The binder covers a mostly helical face of its target, a bacterial HTH hxlR-type domain-containing protein, where hydrophobic patches lie beside several arginines. It is a helical minibinder of 92 residues. Every structure and binding outcome described here is a computational prediction, not a measurement.

Target sequence: MPEDALTPDVMSANCPSRLVLRQLTSRWGFLVLLALKDGTMRFAEIRRRIDGISERMLSETLGNLVAIGLIRRQDHNEVPPRVDYTLTPLGEEAARRLRHLADWIEHSLPDFAPGPAEA

Starting binder sequence: SEEERQRHLARIEELLREMIRAVREGDAERMAELAREITEEEAAALGPQSALEAAAVFALVASLFAQGTPEARELQVELLENMEEEVERERQ

Co-folded model of the target and the binder:
Amino acid sequence: MPEDALTPDVMSANCPSRLVLRQLTSRWGFLVLLALKDGTMRFAEIRRRIDGISERMLSETLGNLVAIGLIRRQDHNEVPPRVDYTLTPLGEEAARRLRHLADWIEHSLPDFAPGPAEA
Amino acid sequence: SEEERQRHLARIEELLREMIRAVREGDAERMAELAREITEEEAAALGPQSALEAAAVFALVASLFAQGTPEARELQVELLENMEEEVERERQ
Repeated sequence: MPEDALTPDVMSANCPSRLVLRQLTSRWGFLVLLALKDGTMRFAEIRRRIDGISERMLSETLGNLVAIGLIRRQDHNEVPPRVDYTLTPLGEEAARRLRHLADWIEHSLPDFAPGPAEA
Repeated sequence: SEEERQRHLARIEELLREMIRAVREGDAERMAELAREITEEEAAALGPQSALEAAAVFALVASLFAQGTPEARELQVELLENMEEEVERERQ
């Protein structure tokens, strides 16, 4: 039986797992997850790790990653405000896989072209 | 300079449109050429971290090309359209 309605399938349009993939492959989502692999960080710390990201883009990206469960936001309820961001267990697994992909690409810097996958 | 950065971003946007066309036409050689060129333009405009992310997306697009299904092609296009939207936002 087809399992389209009951089984996640990233190849299916509008599948919830497609939304997760979108964040993993987005410029800022990809980079934020990699940055947080080094540990819990505040907004300003994350921004310093990612060249060129604006406050607006980082805020939006963090919100999206929280919404899909890859990171969690912890408000310490302090004055002045202190908010930390941490990978969830699912986010840790995702970041590990992204780090593995990044390492492979970095070893292949001269060959950023698509691999030998032509027909 | 900001003028130079904007020129690179405009070029990336143009190249991404060409990449989407190449994907739809099944032109793997053109896809490979565009991936290299876009990655270079990303590095120039947004730095090596952004170039790394672009390369990661193009590696995925290449693996989907090998699958050759309509679903894989739809996903290839979606990934590239998402990149195009992100570049447009950077130009803003």

Each round mutates the current lead, initially the starting binder, and is judged against it. Mutated residues and numbered helices belong to the binder, and the residues they contact belong to the target.

Problem: What happens on changing leucine 60 to glutamine in helix 3 and glutamate 74 to tryptophan in helix 4?

Solution: Predicted affinity is far lower, and no reliable binding pose emerges. Leu60 only grazes the target's Leu21 and Thr25, and Glu74 its Ala13 and Arg18, so lost contacts alone hardly explain the result.

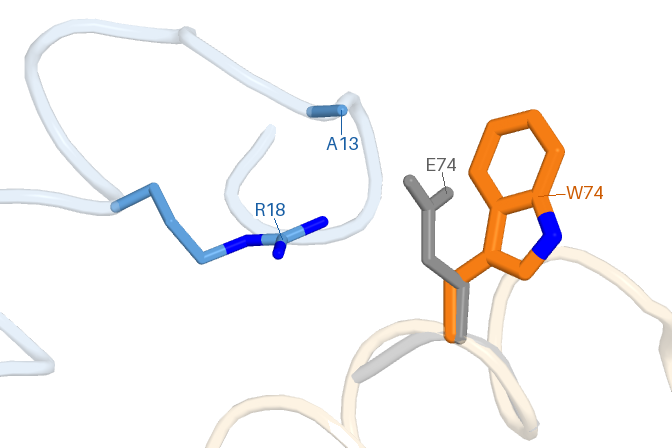
Glutamate 74 to tryptophan near target Ala13 and Arg18, with the old side chain gray, the new one orange and target residues blue. These views use one predicted model apiece and draw its polar contacts as dashes; a bond that most other predictions lack is treated as absent in the text.

Problem: How does the lead respond to glutamine 49 to valine in helix 3, with glutamate 90 to leucine in helix 4?

Solution: The variant ranks much lower and cannot be placed with confidence. Gln49 packs against Leu31 and hydrogen-bonds to the backbone of the target's Arg49 and Asp51, while Glu90 hydrogen-bonds to Trp28. Neither new side chain can form such bonds, and either loss may matter.

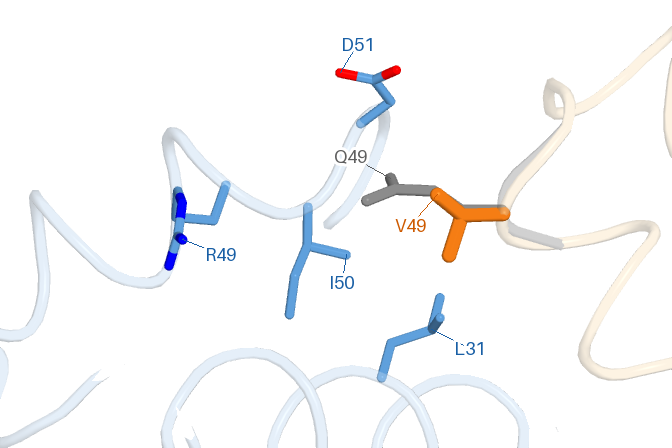
Glutamine 49 to valine beside target Leu31, Arg49 and Asp51.

Problem: What follows from glutamate 86 to isoleucine and glutamate 90 to leucine, both in helix 4?

Solution: The pair is predicted to be strongly deleterious, leaving the pose uncertain. Glu86 rests against Ser26 and Arg27 and bonds to the Arg27 backbone. Together with Glu90's bond to Trp28, this forms a polar patch that hydrocarbon side chains probably cannot satisfy.

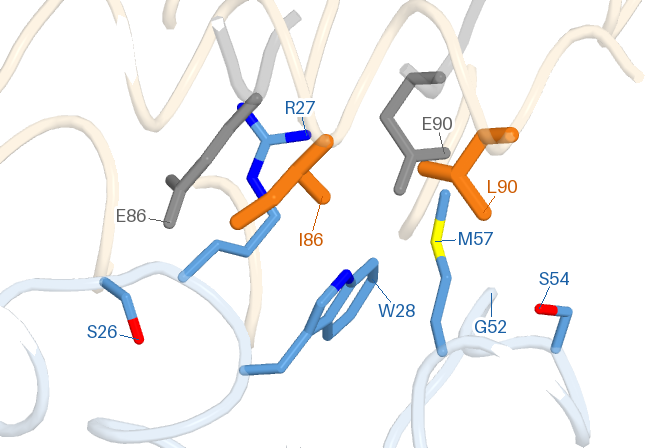
Glutamate 86 to isoleucine and glutamate 90 to leucine near target Ser26, Arg27 and Trp28.

Problem: How do methionine 31 to isoleucine in helix 2 and asparagine 82 to phenylalanine in helix 4 fare?

Solution: They are computed to be highly unfavorable. Position 31 has no stable target contact either way. Phe82 lies against Arg22 and Ser26 but gives up asparagine's hydrogen bond to Arg22, a plausible cost. The binder's Arg89 also moves away from target Met57 and Arg56.

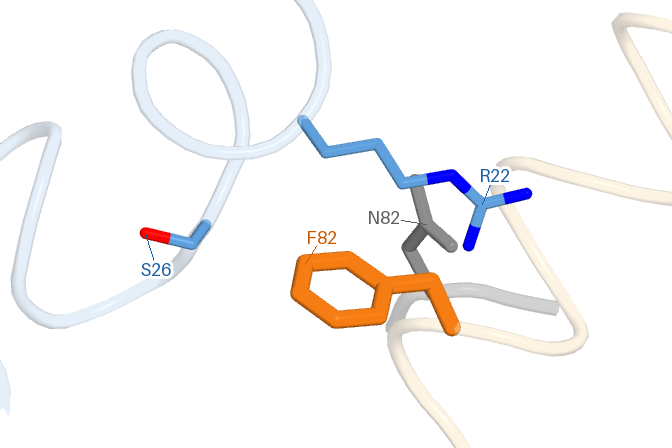
Asparagine 82 to phenylalanine beside target Arg22 and Ser26.

Problem: What is the effect of leucine 75 to tryptophan alone, in helix 4?

Solution: Predicted affinity drops sharply. Tryptophan keeps leucine's contacts with Met11, Arg18 and Leu21, and adds packing and a backbone hydrogen bond at Val10. These gains do not explain the drop, though the large ring may fit awkwardly.

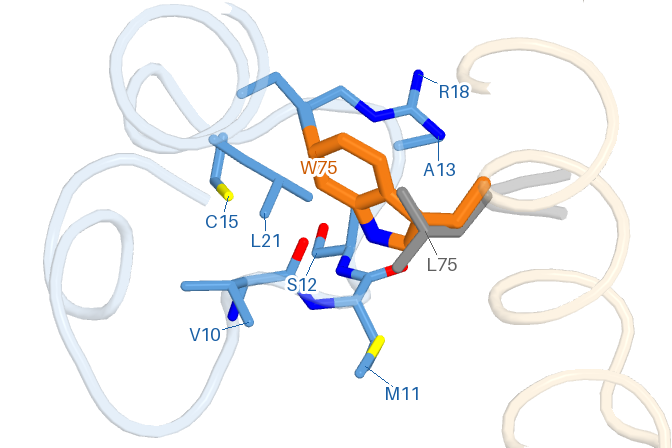
Leucine 75 to tryptophan among target Val10, Met11, Arg18 and Leu21.

Problem: Where does leucine 46 to glutamine, in helix 2, rank?

Solution: It ranks lower. Packing against Arg27 gives way to a hydrogen bond, while the binder's Glu42 loses its salt bridge to that arginine and Glu53 its bond to the arginine's backbone. The new bond seems to displace more useful ones.

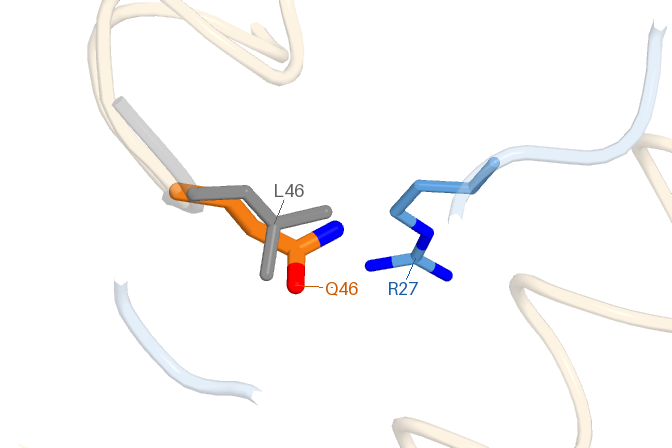
Leucine 46 to glutamine beside target Arg27.

Problem: What comes of glutamine 49 to leucine in helix 3 plus leucine 79 to lysine in helix 4?

Solution: The combination is predicted to be very deleterious, with no dependable pose. Leucine cannot reproduce Gln49's bonds to the target backbone, and lysine brings charge to where Leu79 packs against Thr25. Either could be responsible.

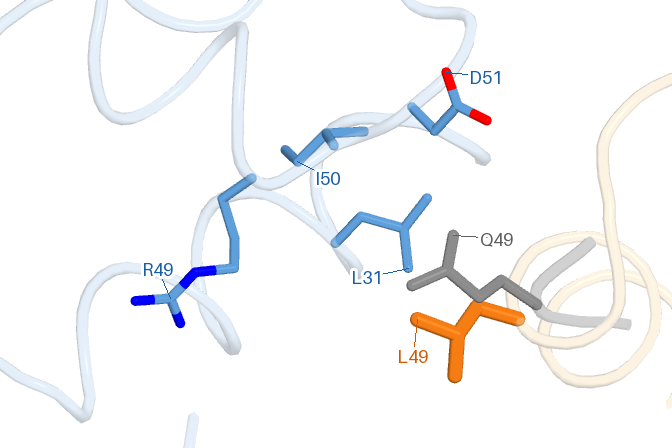
Glutamine 49 to leucine near target Leu31, Arg49 and Asp51.

Problem: What do alanine 55 to tyrosine and alanine 56 to tryptophan do in helix 3?

Solution: The design ranks far lower, and its placement becomes uncertain. Ala55 sits against Ile105 and Phe112, and Ala56 against Phe30 and Leu101. Where methyl groups already reach the target, two aromatic rings probably lack room.

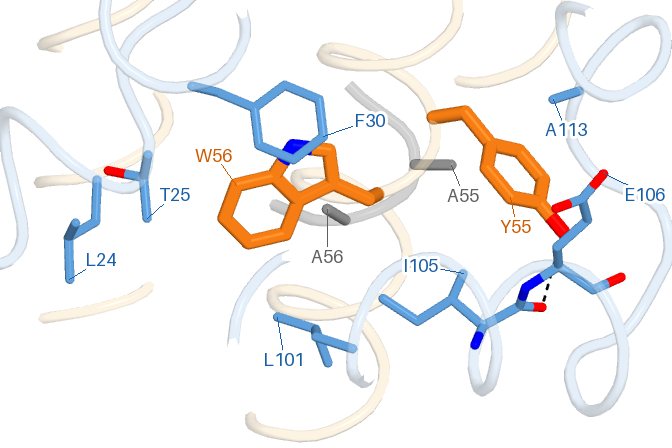
Alanine 55 to tyrosine and alanine 56 to tryptophan near target Phe30, Leu101 and Ile105.

Problem: How do glutamate 40 to arginine in helix 2 and alanine 59 to valine in helix 3 compare with the lead?

Solution: Predicted affinity is higher, and both enter the current lead. Valine keeps alanine's contact with Trp104 and also reaches Ile105, plausibly filling a small hydrophobic gap. Position 40 makes no lasting target contact, but its charge reversal could contribute.

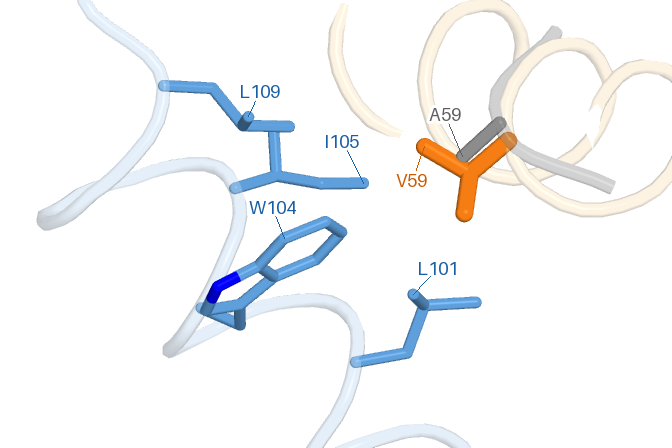
Alanine 59 to valine beside target Trp104 and Ile105.

Problem: What results from alanine 35 to proline and glutamate 42 to leucine, both in helix 2?

Solution: This round is computed to be very unfavorable. Position 35 still touches Phe112, but Leu42 loses the salt bridge to Arg27. Proline also tends to disrupt helices, so both mutations are suspect.

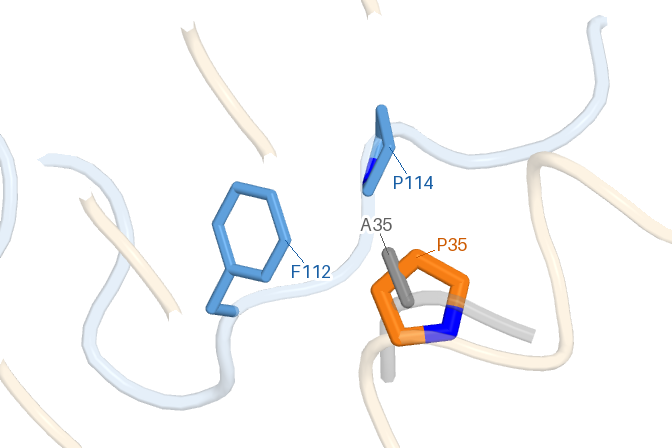
Alanine 35 to proline near target Phe112 and Pro114.

Problem: What about glutamine 49 to methionine in helix 3, alongside glutamate 74 to tryptophan in helix 4?

Solution: The variant falls far down the ranking and has no trustworthy pose. Methionine resembles glutamine in length but lacks the amide that bonds to the target backbone. Trp74, whose predecessor only brushes Ala13, also features in the first round and may share the blame.

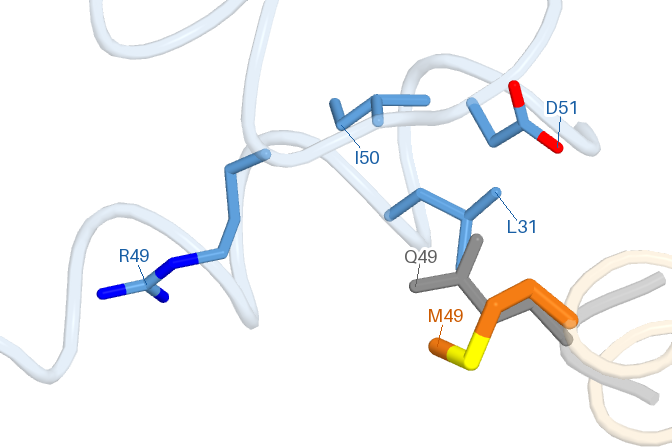
Glutamine 49 to methionine near target Leu31, Arg49 and Asp51.

Problem: How does the design take threonine 39 to isoleucine in helix 2 and glutamate 86 to aspartate in helix 4?

Solution: Its predicted affinity is much lower. Ile39 adds Pro114 to its Phe112 contact. The shorter Asp86 holds on to Arg27 but no longer packs against Ser26, and the binder's Val57 leaves Thr25. These small shifts leave the size of the penalty unexplained.

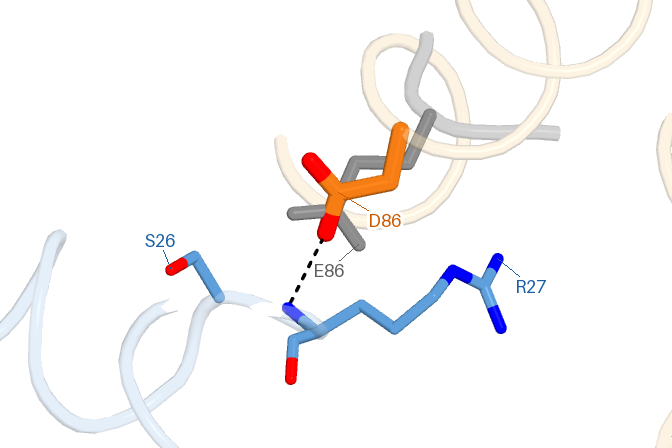
Glutamate 86 to aspartate beside target Ser26 and Arg27.

Problem: What is the outcome of glutamate 53 to methionine in helix 3 with glutamate 74 to lysine in helix 4?

Solution: They are predicted to be severely deleterious, and the pose is unresolved. Glu53 packs against Ser26, Arg27 and Phe30 and bonds to the Arg27 backbone, which methionine's side chain is poorly equipped to do. Lys74 may also be repelled by nearby target Arg18.

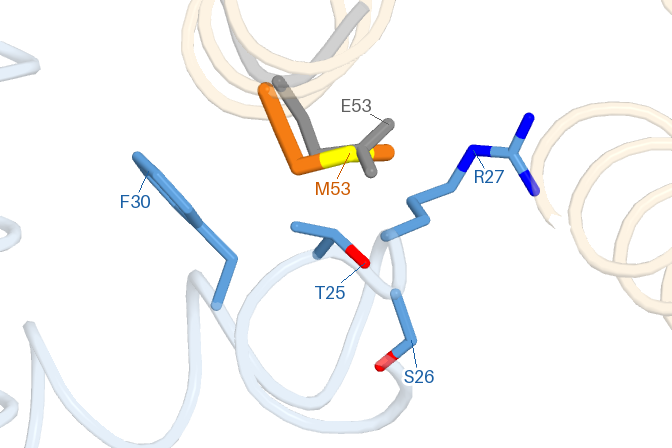
Glutamate 53 to methionine near target Ser26, Arg27 and Phe30.

Problem: What happens with leucine 46 to tyrosine in helix 2 and proline 48 to alanine in helix 3?

Solution: The pair ranks higher and is carried forward. Leu46 only skims Arg27 in the current lead, whereas tyrosine packs against Arg27, Trp28 and Gly52. A broad ring may suit this spot better than glutamine's amide. Position 48 has no steady contact before or after, though alanine might help the helix.

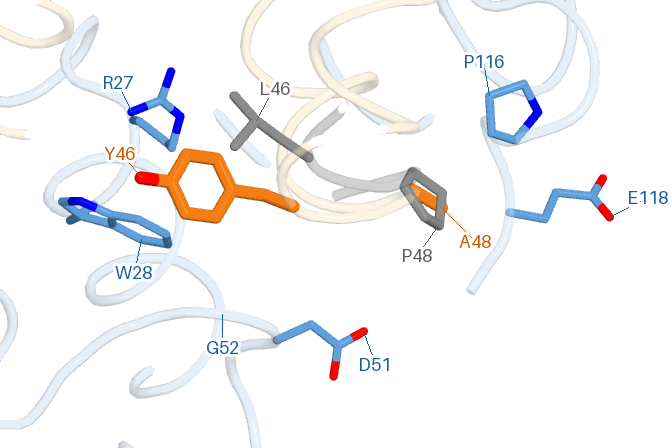
Leucine 46 to tyrosine and proline 48 to alanine near target Arg27, Trp28 and Gly52.

Problem: How do glutamate 42 to aspartate in helix 2 and glutamine 49 to arginine in helix 3 affect the lead?

Solution: They are computed to be strongly unfavorable. Asp42 preserves the salt bridge to Arg27. The binder's new Arg49, however, loses glutamine's packing and backbone bonds and approaches the like charge of target Arg99, making it the likelier cause.

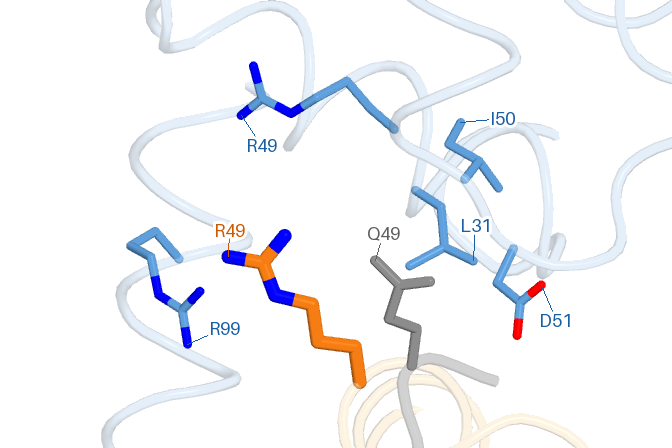
Glutamine 49 to arginine near target Leu31, Asp51 and Arg99.

Problem: What does glutamate 53 to tryptophan do on its own in helix 3?

Solution: It is predicted to be beneficial and joins the current lead. Tryptophan retains the packing against Ser26, Arg27 and Phe30, adds Thr25, and bonds to the backbone of Thr25 and Ser26 instead of Arg27. The binder's Ser50 gains a hydrogen bond to Arg27, and Glu86 a salt bridge. Negative charge thus appears dispensable at 53, and unlike methionine, tryptophan combines bulk with a hydrogen-bond donor.

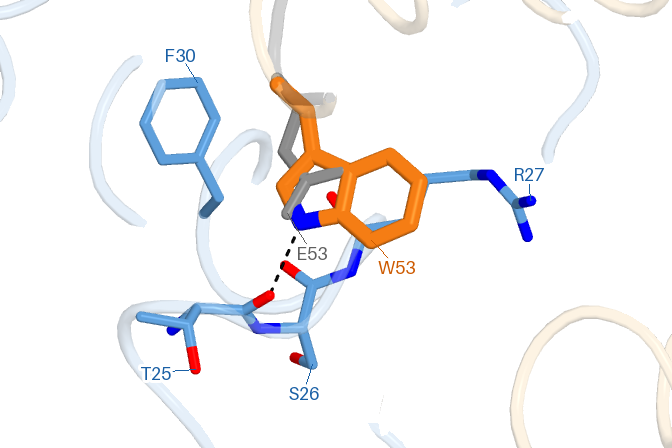
Glutamate 53 to tryptophan among target Thr25, Ser26, Arg27 and Phe30.

Problem: Where do leucine 64 to tyrosine in helix 3 and leucine 75 to valine in helix 4 leave the design?

Solution: It ranks about the same, so the lead stands. Tyr64 presses on Met11 more firmly than leucine does, while Val75 loosens the contacts with Met11 and Leu21. The effects may cancel.

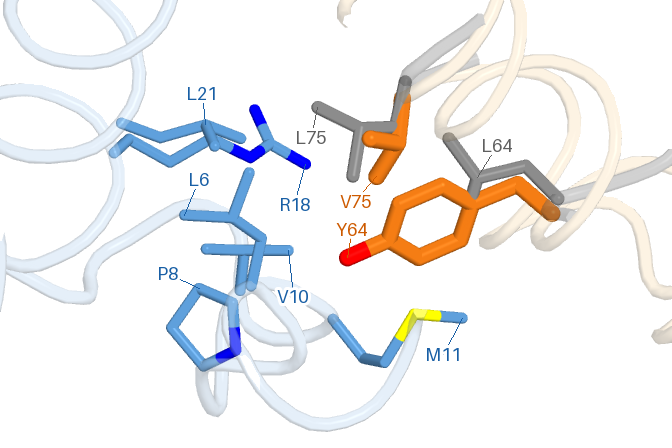
Leucine 64 to tyrosine and leucine 75 to valine near target Met11 and Leu21.

Problem: What follows from alanine 43 to glutamine in helix 2?

Solution: The mutation is predicted to be neutral and is not kept. Alanine makes no stable contact, and glutamine only brushes Pro114, Gly115 and Glu118, probably too lightly to matter. The binder's Arg36 gains contact with Phe112 without evident benefit.

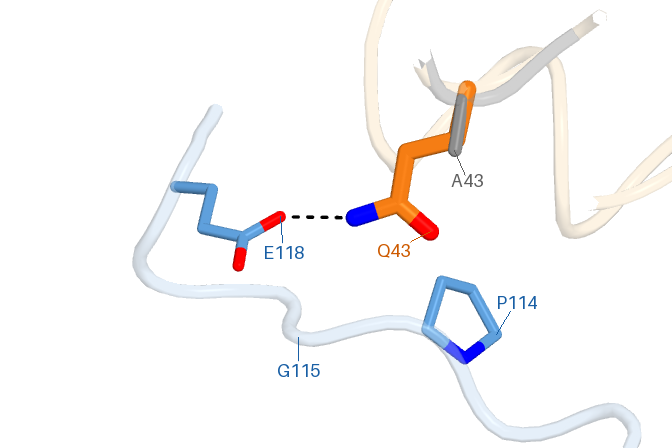
Alanine 43 to glutamine near target Pro114, Gly115 and Glu118.

The best design carries Arg40, Tyr46, Ala48, Trp53 and Val59. It ranks far above the start, with a confidently predicted interface.

Final binder sequence: SEEERQRHLARIEELLREMIRAVREGDAERMAELAREITREEAAAYGAQSALWAAAVFVLVASLFAQGTPEARELQVELLENMEEEVERERQ

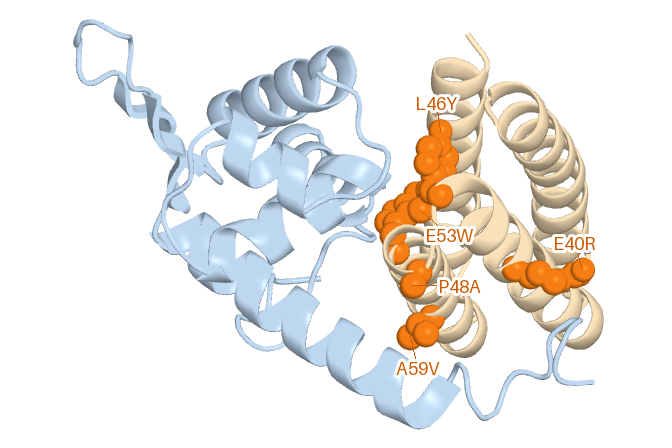
The final complex, with the target pale blue, the binder pale orange and side chains that differ from the start as orange spheres.

The predictions favor aromatic binder residues at 46 and 53, around target Arg27, and compact hydrophobic ones along helix 3. There, Leu52, Ala55, Ala56 and Val59 cover the patch that includes target Phe30, Leu101, Trp104 and Ile105. In helix 4, leucines at 75 and 79 suit target Met11, Leu21 and Thr25.

They also favor keeping the binder's polar contacts: Gln49 with the target backbone, acids at 42 and 86 with Arg27, Glu78 with Arg18, Asn82 and Glu85 with Arg22, and Glu90 with Trp28. They disfavor glutamine at 46 and tryptophan at 75. Replacing Gln49 or Glu74, putting rings at 55 and 56, adding proline at 35 and making the polar anchors hydrophobic also look risky, although that evidence comes only from paired mutations.